# A nanobody against a DUF4312 family protein

The target is a DUF4312 family protein from Erysipelotrichaceae.

Target sequence: MEDRELLQEKDYEISIQSSGKSREEVYQNLFKQLRNDIHSHIEGYLVEMHVESMRLVHEEIEKFTKKFLFFFLPVEHTRFTATAVFRVRVVEILKERDN

Starting nanobody, numbered sequentially along the chain: DVQLVESGGGLVQPGGSLRLSCAASGRTSSITWMGWFRQAPGKEREFVVAILKYGGTADAVSLEGRFTISRDNAKNTVYLQINSLRPEDTAVYYCASVNLGNGGIISGPETYDYWGQGTLVTVSS

Here is the predicted structure of the unmutated complex.
Amino acid sequence: MEDRELLQEKDYEISIQSSGKSREEVYQNLFKQLRNDIHSHIEGYLVEMHVESMRLVHEEIEKFTKKFLFFFLPVEHTRFTATAVFRVRVVEILKERDN
Amino acid sequence: DVQLVESGGGLVQPGGSLRLSCAASGRTSSITWMGWFRQAPGKEREFVVAILKYGGTADAVSLEGRFTISRDNAKNTVYLQINSLRPEDTAVYYCASVNLGNGGIISGPETYDYWGQGTLVTVSS
């Protein structure tokens, strides 16, 4: 019987885009989405995730007008949209080969 | 659909530099990220670098910044500048684009929707 190593480390570059009513909300949403998305792309079973950097690579500010039916007055709303690139090192358990 | 055509590969000496080009055509307005991957003989396809249509970049940590991506929006072309070439950089270099969605694992080949046919870079030993 031979021992075998099942753990593997991999580096990932992950682009996440999110929106919100403020920059703070957008930044929180970006990290939340990272946590949700990592499982869909790794090859094995996640053991650890180390976020080594989070770089903001694009930001947009969008202003639009929303009308209230009861008041007939426009209200200005602001939406922040940002794209970040995360550098992530993952420790994972290797999966069996698919058949 | 999008078509990607790489060019600029060839034989170079260690320590040299090379610039690869990737021209995009077709539905290029839907491209969000463009990136470069490479595949050496007997190895899996490896992420090199990518650029967001708005100018942000991401690169592989292991390549120590020797690879720089840039783009010319008027020509729908991205460039890969490779400096301080080493024999281990010998590979077929592929251009790829992301058209579905605005993100994901851009270091992962499965994220990319369209691929070029590749251009060979050989670094003499």

All structures and binding effects here are predicted by computation, not measured in a laboratory.

## The CDR loops

What is the expected affinity change for T to L at position 111? None to speak of. Neither side chain at this CDR3 position keeps steady contact with the target. The template, meaning the best design so far, remains the starting nanobody.

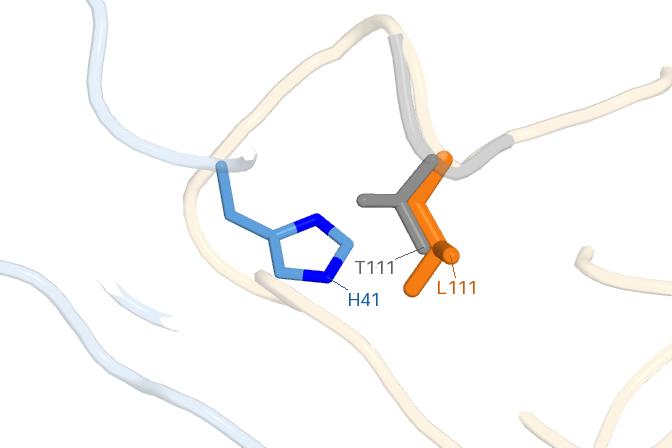
T to L at position 111 near target H41, with the old side chain gray, the new one orange and target residues blue. Here and below, any dashes link polar atoms that lie close in one sampled model; the text goes by what most predictions agree on, which may be fewer bonds.

Can Y to N at position 54 be regarded as beneficial for predicted binding? No, it is inconsequential. In CDR2, tyrosine rests against target H58, whereas asparagine reaches it through a backbone hydrogen bond. The ring seems dispensable, but the template stays.

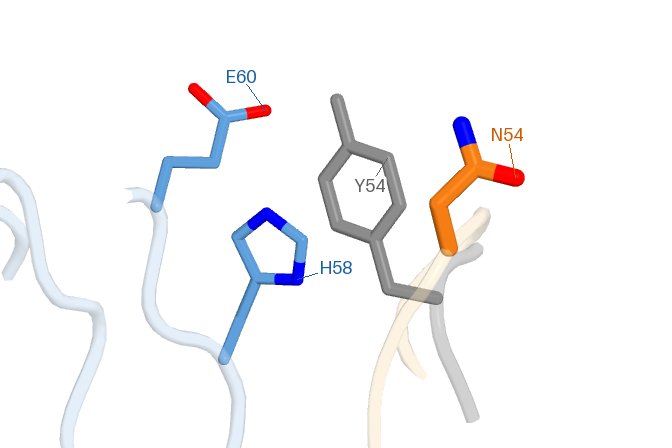
Y to N at position 54, with target H58 and E60.

We need predicted binding at least as good as the template's. Does I to N at position 31 clear that bar? Yes, and it surpasses it, becoming the template. This CDR1 residue goes from no steady contact to grazing target Q17, while binder N102 trades its hydrogen bond to Q17 for one between backbones. A polar amide may suit this neighborhood, though the direct contact explains little.

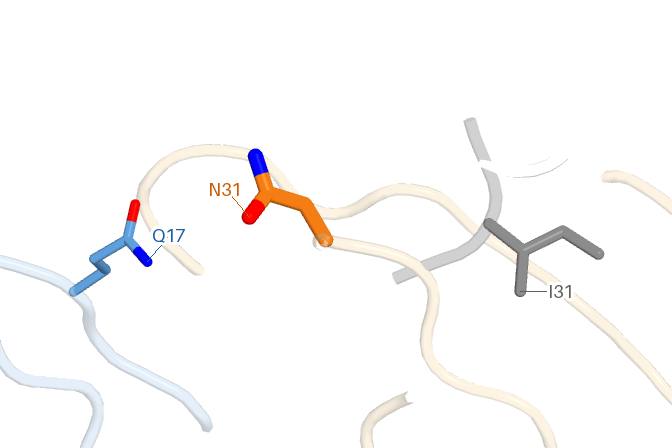
I to N at position 31, with target Q17 and the old binder laid onto the new pose.

## CDR3 and the target strand around S15

Is G to F at position 104 predicted to bind worse than the template? Yes, far worse. The glycine forms a backbone-to-backbone hydrogen bond with target S15, and the mutant finds no reliable binding arrangement. A rigid aromatic ring may be hard to accommodate here.

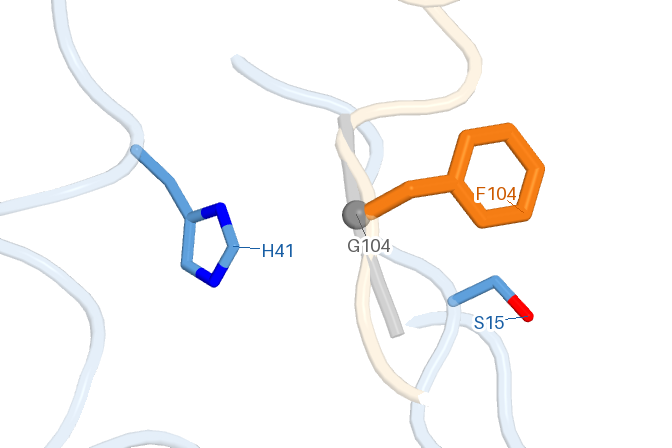
G to F at position 104, with target S15 and H41.

How is affinity expected to change with S to H at position 107? It decreases. Histidine touches target Y12 and E13 and still bonds to the E13 backbone, but serine's backbone-to-backbone bond is gone. A ring probably disturbs the close pairing of the chains.

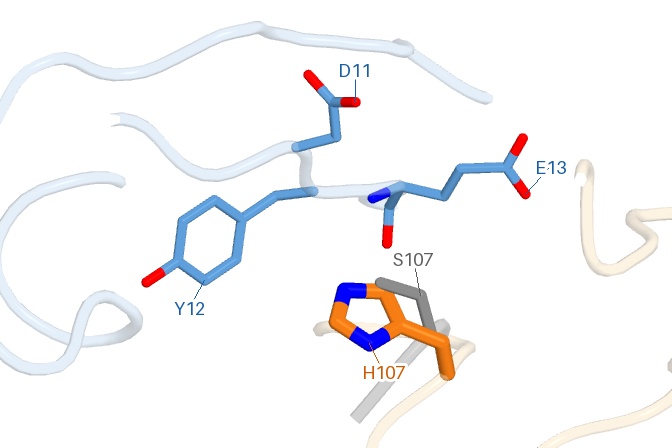
S to H at position 107, with target D11, Y12 and E13.

Do G to F at position 56 and G to M at position 104 together benefit modelled binding? No, they are severely detrimental. The glycines, in CDR2 and CDR3, bond to the backbones of target V57 and S15, respectively. The mutant cannot be placed with confidence, and the pair does not show how the blame divides.

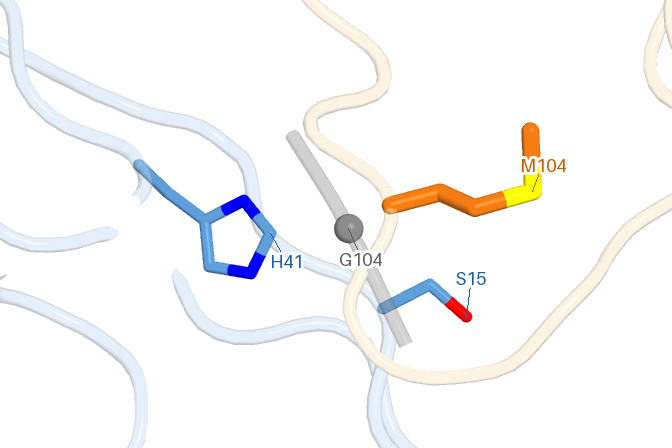
G to M at position 104, with target S15 and H41.

Does G to L at position 108 reach the template's predicted affinity? Yes, it exceeds it and is carried forward. Glycine has no steady target contact, while leucine lies against target Y12. Covering an aromatic ring with a nonpolar side chain plausibly supplies the gain.

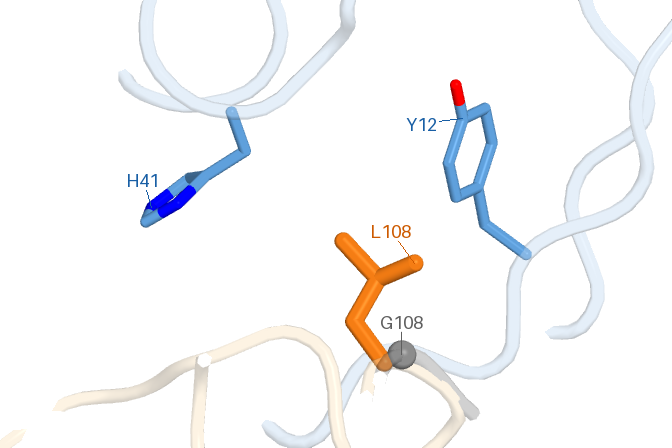
G to L at position 108, with target Y12 and H41.

## The strand and its neighboring helix

Is predicted binding weaker with M to I at position 34 and N to S at position 102? No, it is equivalent, so the template stays. Position 34, in CDR1, remains away from the target. Serine keeps asparagine's backbone bonds to target Q17 and Q33 and adds another bond to Q33, while binder N31 loses a hydrogen bond it makes to Q17 in the template.

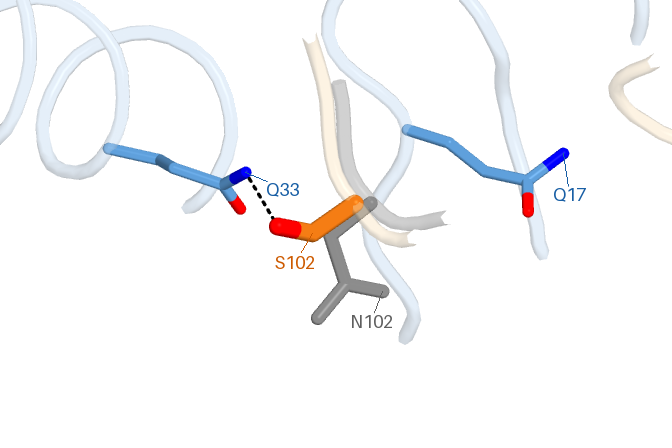
N to S at position 102, with target Q17 and Q33.

What affinity change should we expect from D to Y at position 59 with I to N at position 105? An increase, and both enter the template. In CDR2, tyrosine gives up aspartate's salt bridge to target R87 but retains the backbone bond. In CDR3, asparagine keeps isoleucine's contacts with target Y12, I14 and H41 and adds a hydrogen bond to the H41 backbone. That polar link to the helix may help, though neither mutation is tested alone.

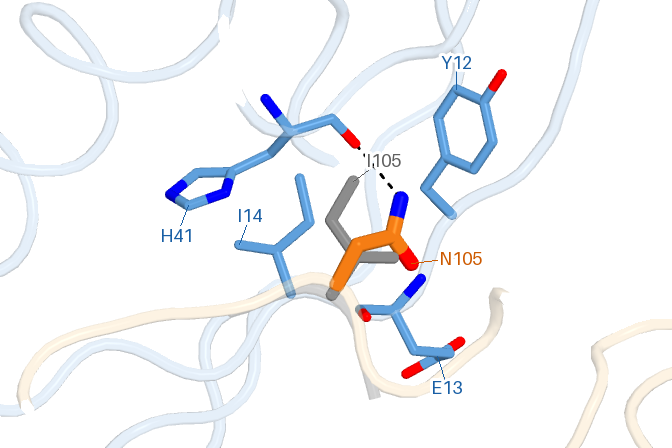
I to N at position 105, with target Y12, E13, I14 and H41.

Can N to P at position 102 with S to Y at position 107 count as a predicted benefit? No, the pair is strongly detrimental. Proline preserves the backbone bonds to target Q17 and Q33. Tyrosine spreads across target D11, Y12 and E13 but loses serine's bond to the E13 backbone. This echoes histidine at 107, although proline's rigidity could also contribute.

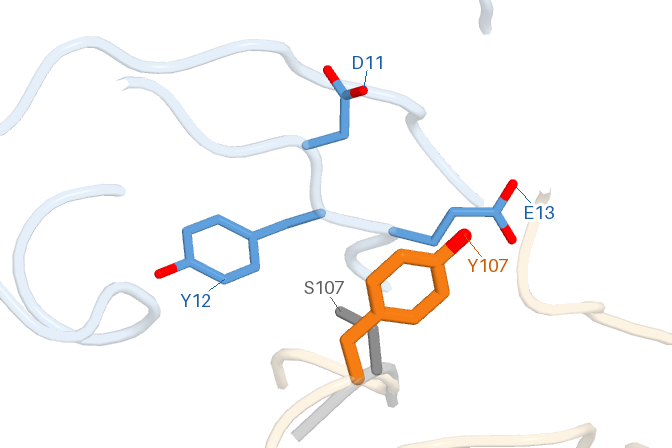
S to Y at position 107, with target D11, Y12 and E13.

## The CDR2 and CDR3 flanks

Does G to F at position 56 with L to Y at position 108 hold the template's level of predicted binding? No, it falls far short. Phenylalanine touches target V57 without glycine's backbone bond. Tyrosine retains leucine's contact with target E43 but leaves Y12, and binder W33 loses its hydrogen bond to target S15. Either ring could be unsettling the fit.

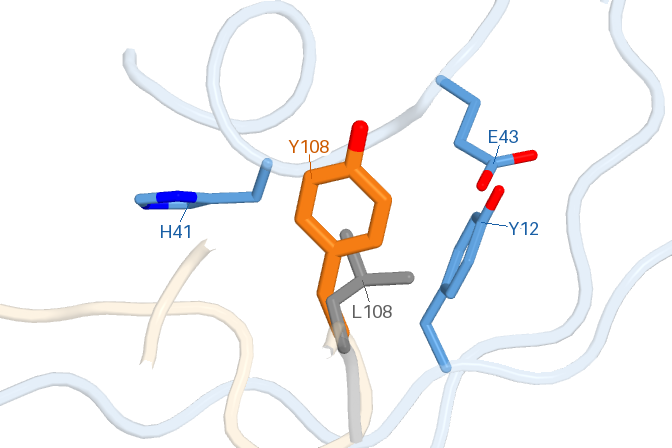
L to Y at position 108, with target Y12, H41 and E43.

Is T to P at position 57 expected to bind less well? No, about equally, and it is not adopted. Both residues bond to target R55 through their backbone, which may explain why this CDR2 side chain matters little.

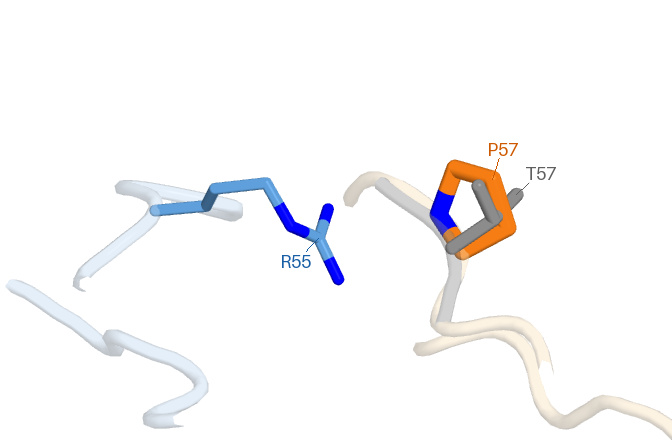
T to P at position 57, with target R55.

What happens to predicted affinity with N to V at position 31 and L to V at position 108? It drops sharply. In the template, asparagine bonds to target Q17 and leucine meets target Y12 and E43; the mutant has no dependable bound model. Valine lacks the amide of one and the reach of the other, so either loss might matter.

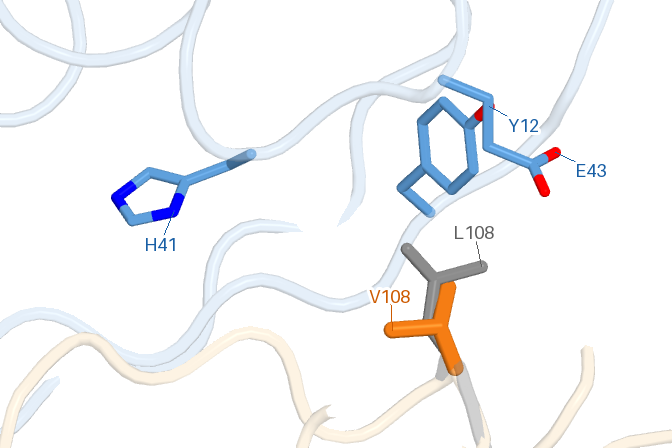
L to V at position 108, laid onto the earlier design's pose, with target Y12, H41 and E43.

## CDR3 beside Q33, D37 and H41

Are G to S at position 103 and G to Q at position 104 beneficial for modelled engagement? Yes, and the pair joins the template. Where G103 only brushes the target, serine hydrogen-bonds to D37 and H41 on its helix. Glutamine preserves the backbone bond to target S15, so position 104 does not require glycine. The serine bonds are a plausible source of the gain, but they are not isolated.

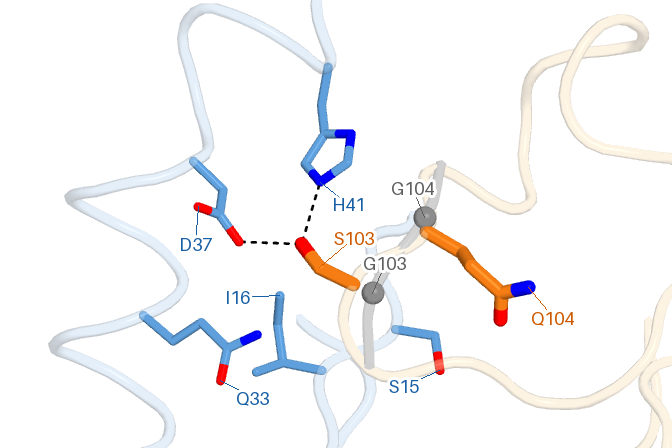
G to S at position 103 and G to Q at position 104, with target S15, I16, Q33, D37 and H41.

Does S to T at position 103 meet the bar for predicted affinity? Yes, it matches the template without replacing it. Threonine keeps a hydroxyl, still bonds to target D37, reaches H41 through its backbone, and adds contacts with I16 and Q33. Binder S107 loses its backbone pairing with target E13, perhaps offsetting these additions.

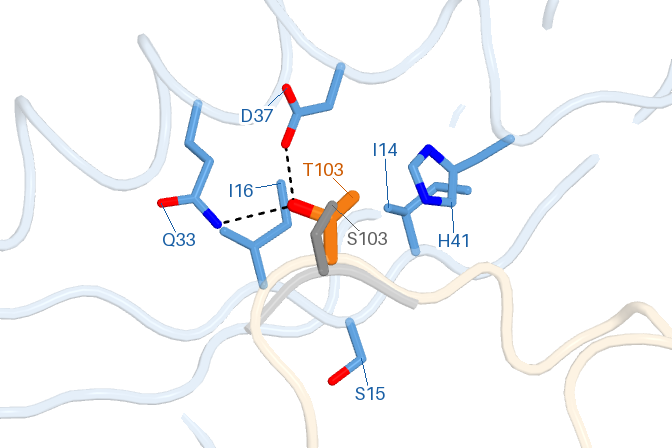
S to T at position 103, with target I14, S15, I16, Q33, D37 and H41.

Is N to W at position 105 a weaker binder in the predictions? Yes, it is weaker. Tryptophan keeps the contacts with target Y12, I14 and H41, reaches I38 and bonds to D37. However, both this position and binder S103 lose their hydrogen bonds to H41, suggesting that the bulk disrupts a useful polar arrangement.

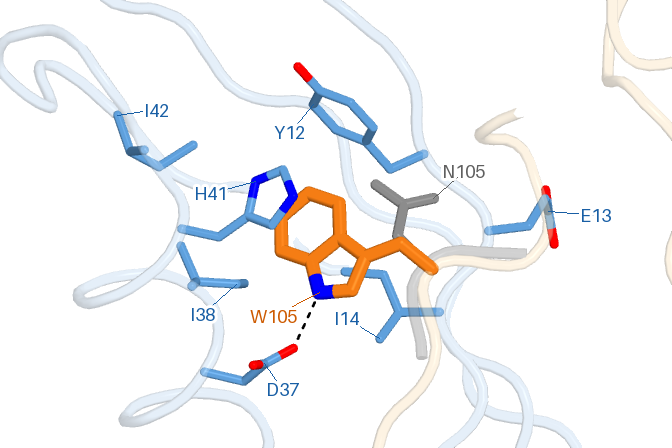
N to W at position 105, with target Y12, E13, I14, D37, I38, H41 and I42.

## The target's strands and the Q17 edge

What is the expected effect on affinity of W to Q at position 33 with S to Y at position 107? A large decrease, with no trustworthy model of the complex. In the template, the CDR1 tryptophan covers target S15, V57 and V85 and bonds to S15, while serine pairs with the target's E13 backbone. Losing that broad ring or crowding position 107 could each be responsible.

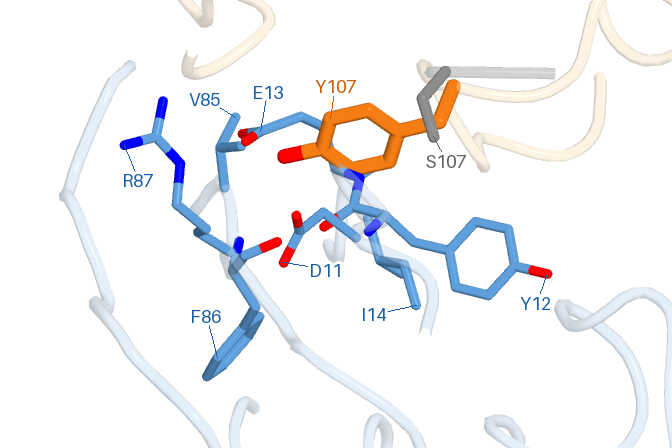
S to Y at position 107, laid onto the earlier design's pose, with target D11, Y12, E13, I14, V85, F86 and R87.

Does N to Q at position 102 benefit predicted binding? No, it makes little difference and is left out. Glutamine drops the backbone bond to target Q33 but keeps the one to Q17. As with serine, the side chain's identity seems secondary.

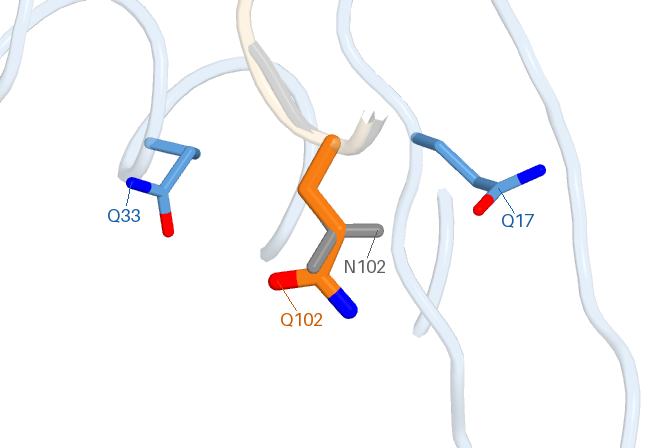
N to Q at position 102, with target Q17 and Q33.

## What this target wants

The best design carries N31, Y59, S103, Q104, N105 and L108. It has a confidently modelled interface and is predicted to bind far better than the starting nanobody.

Final sequence: DVQLVESGGGLVQPGGSLRLSCAASGRTSSNTWMGWFRQAPGKEREFVVAILKYGGTAYAVSLEGRFTISRDNAKNTVYLQINSLRPEDTAVYYCASVNLGNSQNISLPETYDYWGQGTLVTVSS

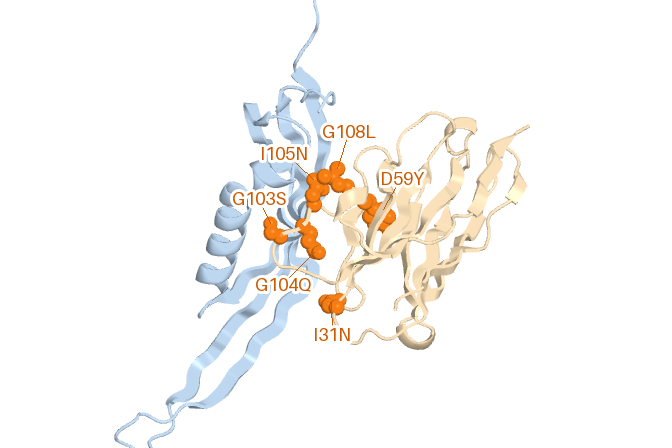
The whole final complex, with the target pale blue, the binder pale orange and side chains that differ from the start as orange spheres.

The predictions favor a CDR3 whose backbone pairs with target E13, S15 and Q17 through binder positions 102, 104, 106 and 107. Facing the helix, they favor a small hydroxyl side chain at 103 and a compact residue such as asparagine at 105. They also favor leucine at 108 against target Y12, and asparagine at 31. Binder W33 covers the target's strands, while CDR2 holds target R55, V57, H58 and R87 largely through backbone bonds; the salt bridge from position 59 appears dispensable.

The predictions disfavor phenylalanine at 104, tryptophan at 105 and rings at 107. Phenylalanine at 56, tyrosine or valine at 108, and the loss of W33 are also suspect, though each appears only alongside another mutation. Added bulk is most doubtful where it costs an existing hydrogen bond.